# Nanobody substitutions against a bacterial DNA ligase

Our target is DNA ligase from Candidatus Liberibacter solanacearum.

Target sequence: MPMYEYESTMREIDISSTELKRLLLLEAQFLPTRNKLMVFLKKAKLVEKLSSLEAYVELDYLTKICLHHQKWYYRLSDPQIEDWIYDQLENRAKNILDIHPQCDNPKHPMNLVGC

Starting nanobody: QVQLQESGGGLVQPGGSLRLSCAASGFPLRDYTMSWVRQAPGEGREWVSSISRVFDVTYYADSVKGRFTIARDNVKNTLYLLMDSLKSDDTAVYYCARHKRSIRPHEYDYWGQGTQVTVSS

Modelled complex:
Amino acid sequence: MPMYEYESTMREIDISSTELKRLLLLEAQFLPTRNKLMVFLKKAKLVEKLSSLEAYVELDYLTKICLHHQKWYYRLSDPQIEDWIYDQLENRAKNILDIHPQCDNPKHPMNLVGC
Amino acid sequence: QVQLQESGGGLVQPGGSLRLSCAASGFPLRDYTMSWVRQAPGEGREWVSSISRVFDVTYYADSVKGRFTIARDNVKNTLYLLMDSLKSDDTAVYYCARHKRSIRPHEYDYWGQGTQVTVSS
Repeated sequence: MPMYEYESTMREIDISSTELKRLLLLEAQFLPTRNKLMVFLKKAKLVEKLSSLEAYVELDYLTKICLHHQKWYYRLSDPQIEDWIYDQLENRAKNILDIHPQCDNPKHPMNLVGC
Repeated sequence: QVQLQESGGGLVQPGGSLRLSCAASGFPLRDYTMSWVRQAPGEGREWVSSISRVFDVTYYADSVKGRFTIARDNVKNTLYLLMDSLKSDDTAVYYCARHKRSIRPHEYDYWGQGTQVTVSS
């Protein structure tokens, strides 16, 4: 398995908590609602049955969704979904990386570029 | 047996640099969100930086942003804290800590013994 040995270049944008919240609320308009996430998790195809392209697409959007919610947790202490919903989304992303390793791109720590 | 062992501390002048290491054993470092937490003399513990599992997102306390870098090496199973532009306020014992959960910051189940960083003229 390729290992990430890298120096993180990720830096937080220096903005107020009020402005960050405003931007997250804007971002949320383009992301699934809590209820759509629950429906997805109930109906999702087993990870081992995903094609390589399906795995790439799913990982790309799971990453965006998880990073969105991490900002609510870490930066604002104001989670917008339940912990168990987040945990299932994150674990599914990990399972995709484990089962479809061709999606593993180590070059960008904040952007898990799929397949 | 889960173990975390920090090293790399020492005495350094203001403006200097240090690299702390945290060797992990008994678990794959890649599977857990990890943090550095420091404790100055007579103070409570202060969160410094985290790196999240799965996505490797890094987070920093305001007091260290732009000066410190957290990184992990999954081959060596080692967590790092690269500290630049050190100030006297950075004097503390630095601990490596493993999170219980990815999403709940500041909830830890294992700690290292700590390594002393002293910044003085």

Every structure and outcome here comes from computation rather than experiment.

## 1. Y59L

We begin with Y59L in the binder's CDR2, numbering sequentially along each chain. Y59 hydrogen-bonds to the target's Q70 and rests against both Q70 and Y74.

Following Y59L, the target is predicted to be bound far worse than by the running best, our starting design. No reliable binding pose emerges, so we must reason from what is removed. Leucine has neither ring nor hydroxyl, and probably cannot replace the packing and hydrogen bonding of tyrosine.

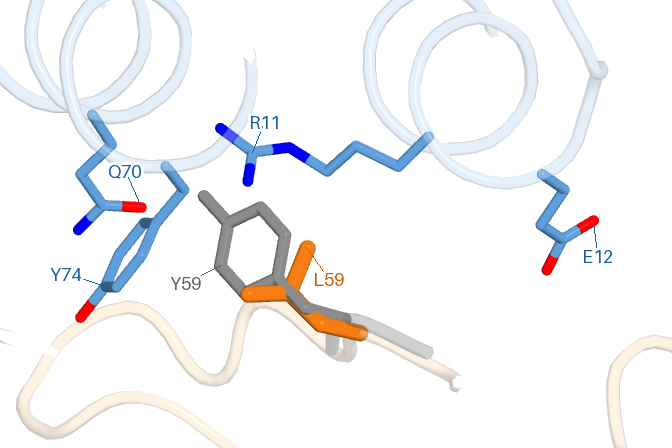
Y59L near target Q70 and Y74, with the old side chain gray, the new one orange and target residues blue. Dashes in these pictures mark polar contacts in a single prediction; some don't hold up in repeat predictions, and the text doesn't count them.

## 2. R53D and R104K

This design changes a pair of arginines. R53 in CDR2 forms a salt bridge with target E90 and a hydrogen bond to N91, while R104 in CDR3 pairs with target D83.

With R53D and R104K introduced, predicted affinity falls sharply, and the complex cannot be modelled with confidence. I suspect repulsion between the new aspartate and E90, since lysine at least preserves its position's charge, but the two effects cannot be separated.

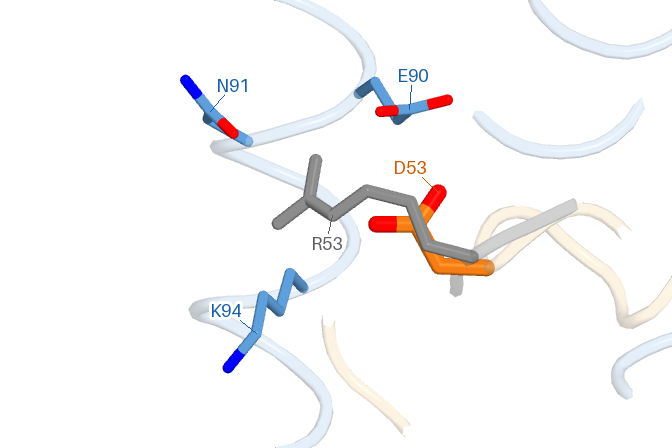
R53D, overlaid on the earlier design's pose, near target E90, N91 and K94.

## 3. S102D

In CDR3, S102 makes a backbone hydrogen bond to target Y74 and also hydrogen-bonds to E90. Here it becomes aspartate.

S102D in the binder is expected to lower affinity greatly. We have no trustworthy pose, but a likely explanation is that a small hydrogen-bond donor gives way to a negative charge beside the acidic E90.

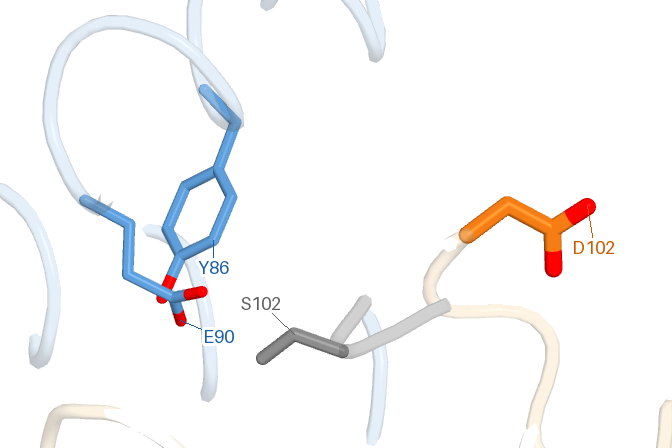
S102D, overlaid on the earlier design's pose, near target Y86 and E90.

## 4. F55Y

F55Y adds a hydroxyl to a CDR2 ring that lies against T63, C66, L67 and A93 on the target's helices.

On evaluation, this binder is predicted to bind far more weakly than the running best, and its placement is uncertain. The patch is largely nonpolar, so a hydroxyl at the tip of the ring may be buried without a partner.

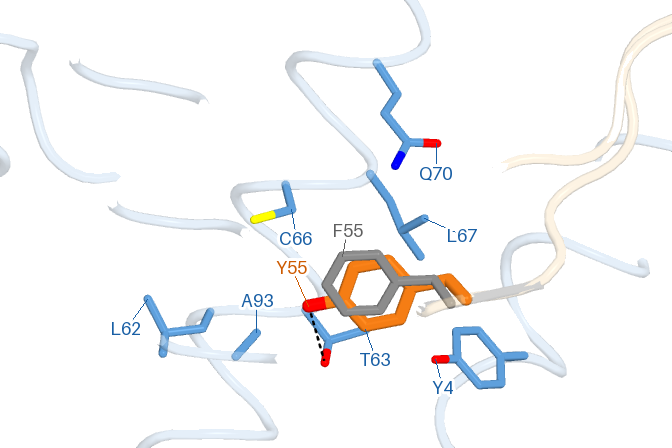
F55Y among target T63, C66, L67 and A93.

## 5. R53S and Y59D

Now we combine R53S and Y59D in CDR2. Recall that the arginine engages target E90 and N91, and the tyrosine engages Q70 and Y74.

I'd call this pair a heavy loser for predicted binding. It yields no dependable pose. Giving up either the salt bridge or the aromatic packing could be responsible, and we cannot divide the blame.

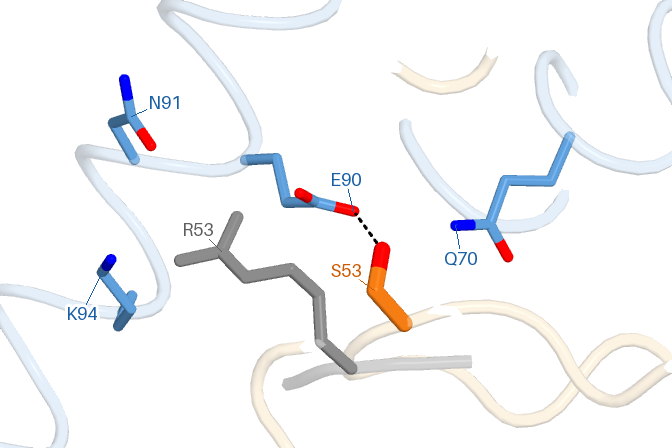
R53S with target Q70, E90, N91 and K94.

## 6. H99F

H99, in CDR3, only grazes the target's Y74. This design replaces it with phenylalanine.

According to the prediction, H99F makes the binder much worse at holding the target. No convincing pose results, and so faint a starting contact does not explain the loss. Perhaps histidine's polar ring helps shape the loop.

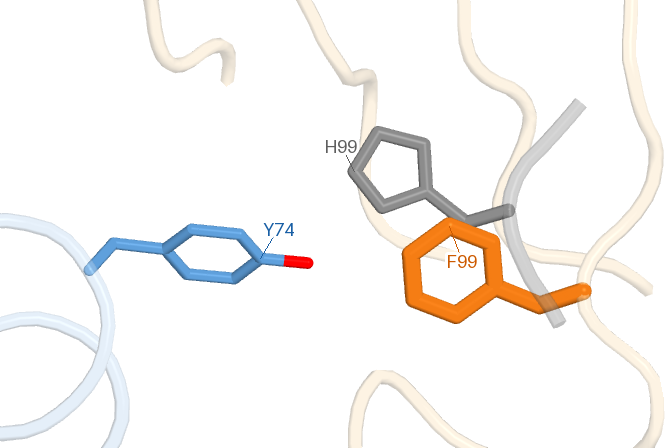
H99F beside target Y74.

## 7. F55S

Back in CDR2, F55S puts a small polar side chain where phenylalanine covers target T63, C66, L67 and A93.

Following F55S, the target is expected to be bound far worse than by the running best. The binder's position is again unresolved. Serine presumably offers too little nonpolar surface to cover this patch.

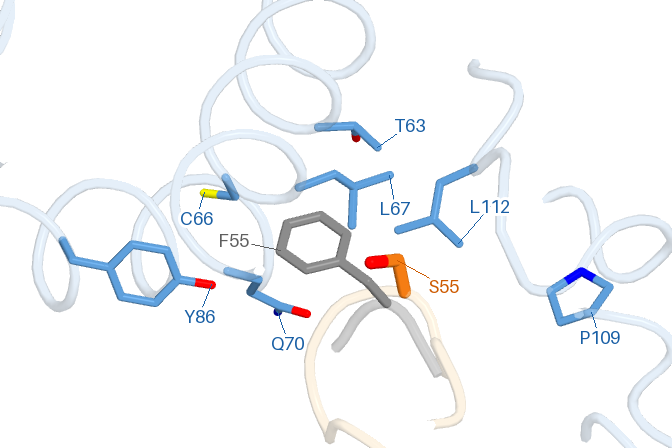
F55S, overlaid on the earlier design's pose, near target T63, C66 and L67.

## 8. I103F

I103 in CDR3 nestles against target Q70, Y73 and Y86. I103F exchanges its branched chain for a larger, flat ring.

With I103F introduced, computed affinity falls, so our starting design is still the running best. F103 keeps those neighbors, adds target H69 and D83, and makes a backbone hydrogen bond to D87. The pose shifts, bringing binder V57 against target L67 and separating binder K65 from target R75. These contacts look favorable and do not explain the decline, though the ring may force a poorer overall fit.

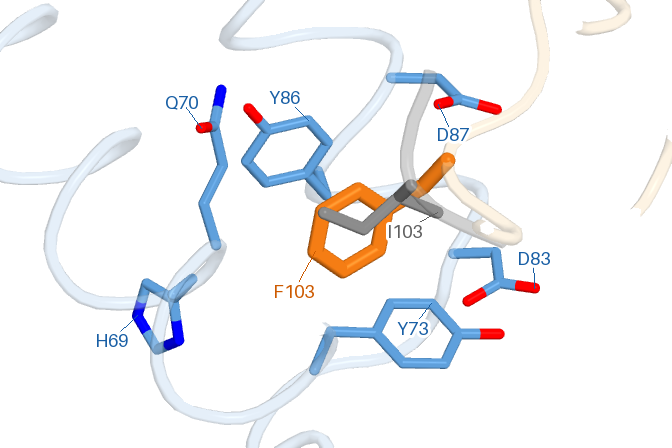
I103F among target H69, Q70, Y73, D83, Y86 and D87.

## 9. S52I and D56G

Next come S52I and D56G, both in CDR2. S52 just brushes target Q70, and D56 has no consistent contact with the target.

Together, these substitutions are expected to raise affinity, and we carry both forward in the new running best. I52 now presses against target Q70 and Y74. As the pose shifts, binder I103 leaves Q70, meets D83 and gains a backbone hydrogen bond to D87. Binder R101 loses its salt bridge to D87, and S102 its hydrogen bond to E90.

The added hydrophobic packing plausibly helps, although glycine could also contribute by removing a charge or easing the loop's turn.

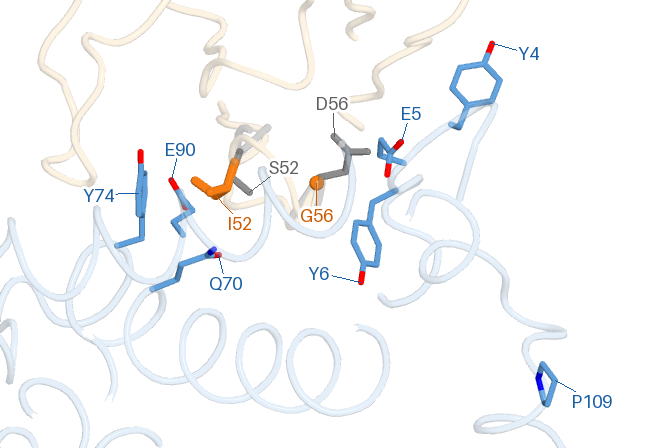
S52I and D56G with target Q70, Y74 and E90.

## 10. L29F

L29F enlarges a CDR1 residue that makes no lasting contact with the target.

When we evaluate it, this binder is predicted to bind more strongly than the running best, and takes its place. F29 has no regular target contact either, but binder V54 now reaches target A93. The benefit is probably indirect, perhaps through packing within the nanobody that supports its loops.

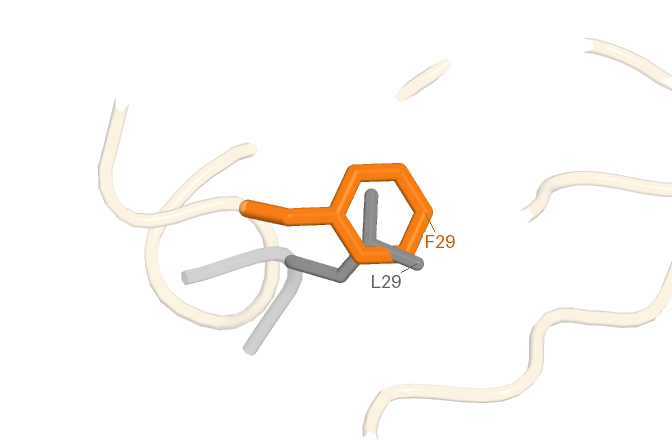
L29F, with no target residue close enough to be drawn.

## 11. F55G

On this new background, F55G removes the CDR2 side chain that sits on target T63, C66, L67 and A93.

I'd call F55G a loser by a wide margin for predicted binding, with no credible pose to inspect. Glycine likely leaves the nonpolar patch bare and may loosen the loop as well.

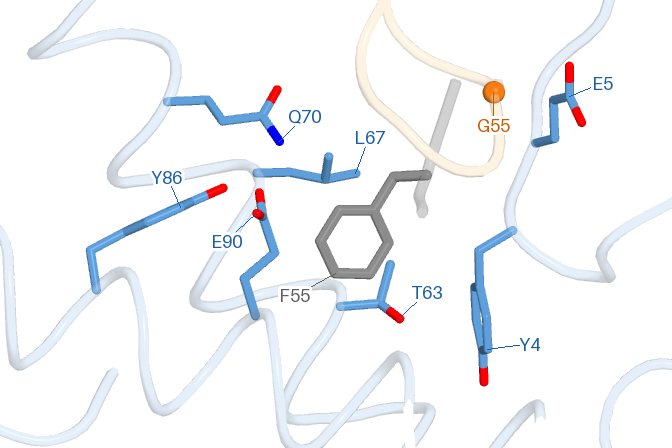
F55G, overlaid on the earlier design's pose, near target T63, L67 and Q70.

## 12. R104M and P105Y

R104M and P105Y change neighbors in CDR3. In the running best, R104 forms a salt bridge with target D83, and P105 leans on Y73 and Y74.

According to the prediction, the pair makes the binder worse at holding the target. M104 lies against target Q70, Y73, Y74 and Y86, with a backbone hydrogen bond to Y74, while Y105 meets Y73, P79 and D83. Binder H106 gains contacts too, but I103 loses its packing with Y73 and D83, V54 leaves A93, and binder R30 approaches the like-charged target K94.

The new packing apparently cannot make up for what is lost, including the salt bridge and proline's rigidity. Either substitution could be responsible.

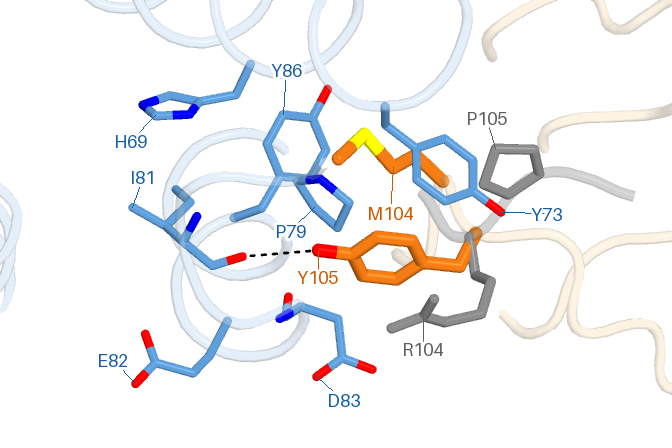
R104M and P105Y near target Y73, P79, D83 and Y86.

## 13. V54L and I103E

Here we pair V54L in CDR2 with I103E in CDR3. V54 touches target E90, A93 and K94. I103 contacts target Y73, D83 and Y86, with a backbone hydrogen bond to D87.

Following these substitutions, the target is predicted to be bound far worse than by the running best, and no reliable pose remains. Glutamate would probably be repelled by D83 and D87, though the larger leucine may also fit poorly.

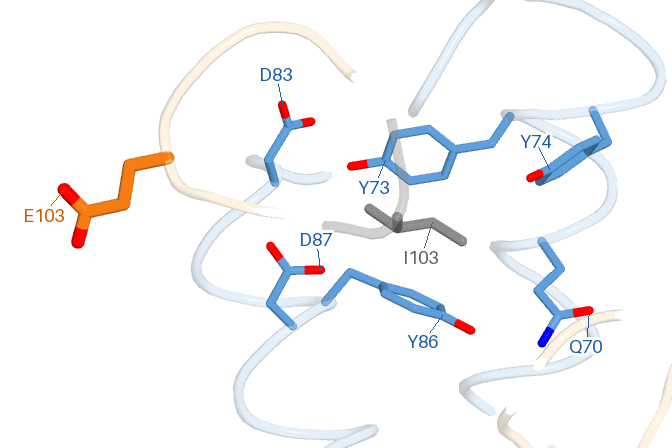
I103E, overlaid on the earlier design's pose, near target Y73, D83, Y86 and D87.

## 14. F55W

F55W places tryptophan in CDR2, where phenylalanine meets target T63, C66, L67 and A93.

With F55W introduced, predicted affinity rises, and this becomes the running best. W55 keeps those partners and adds a hydrogen bond to T63, although binder V54 loses touch with A93.

Compare the other residues tried here. Serine and glycine lack a ring, and tyrosine carries its polar group at the very tip. Tryptophan seems to combine a broad nonpolar face with a donor placed where T63 can use it.

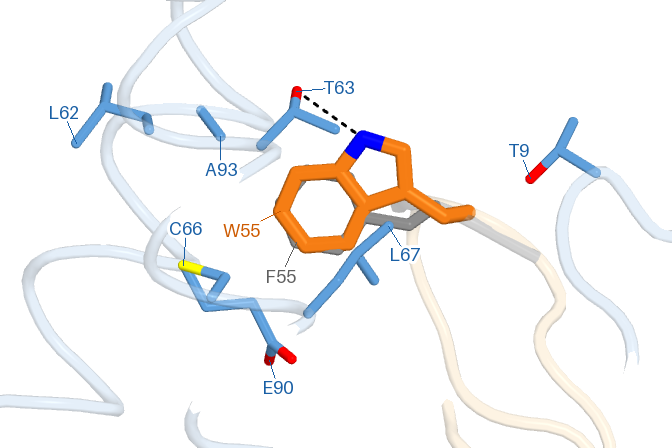
F55W among target T63, C66, L67 and A93.

## 15. T33V

T33 in CDR1 makes only glancing contact with target Y74. T33V swaps its hydroxyl for a methyl group.

This substitution is expected to lower affinity greatly. V33 still hardly reaches Y74. Elsewhere, binder I103 gains packing and a backbone hydrogen bond with Y74, while R53 loses its packing against target E90 and W55 loses L67. The local contact does not explain so large an effect, but the hydroxyl may help organize the binder's loops.

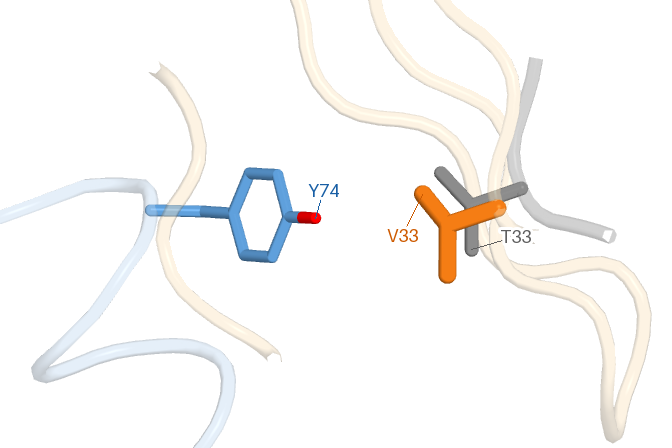
T33V beside target Y74.

## 16. I52S

I52S restores the original serine in CDR2, where isoleucine rests on target Q70 and Y74.

Once evaluated, this binder is predicted to bind far more weakly than the running best. S52 merely skims Q70, and a new contact between binder W55 and target E90 does not compensate. Because G56 stays in place, this design isolates position 52: isoleucine matters in this background, probably by filling the space against Q70 and Y74.

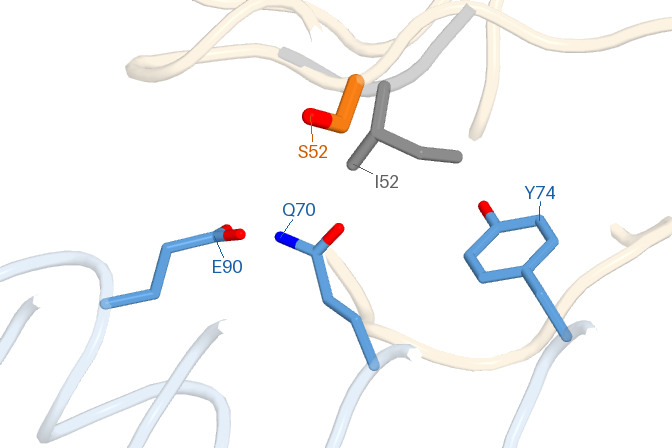
I52S near target Q70, Y74 and E90.

## What this target wants from a binder

The best design overall is design 14, carrying L29F, S52I, F55W and D56G. It has a confidently modelled interface and is predicted to bind far better than the start.

Final sequence: QVQLQESGGGLVQPGGSLRLSCAASGFPFRDYTMSWVRQAPGEGREWVSSIIRVWGVTYYADSVKGRFTIARDNVKNTLYLLMDSLKSDDTAVYYCARHKRSIRPHEYDYWGQGTQVTVSS

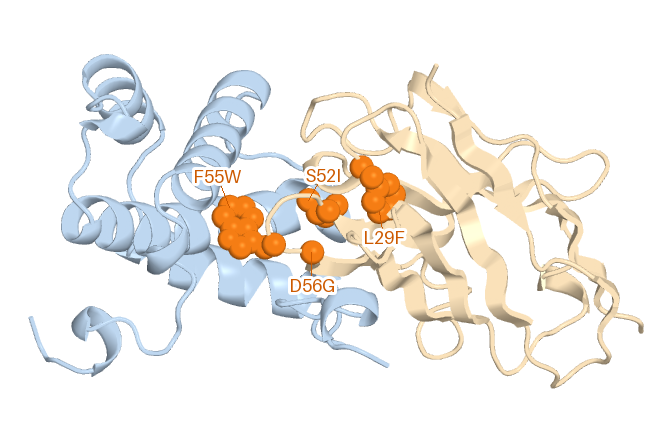
The final complex, with the target pale blue, the binder pale orange and side chains that differ from the start as orange spheres.

The predictions favor a binder that covers the target's helices with CDR2 and CDR3. In CDR2, that means tryptophan at 55 for target T63, C66, L67 and A93, with isoleucine at 52 and tyrosine at 59 for Q70 and Y74. In CDR3, they prefer isoleucine to phenylalanine at 103, against target Y73 and Y86.

They also favor keeping binder R53 and R104 opposite the acidic E90 and D83, along with the compact V54 and P105, although these positions change only in paired substitutions. Behind the main contacts, they prefer binder F29, T33 and H99, probably for structural support. The separate value of G56 remains unknown.

Finally, the predictions argue against acidic side chains facing the target's D83, D87 and E90, against small residues or tyrosine at binder position 55, and against assuming that extra contacts mean a better fit.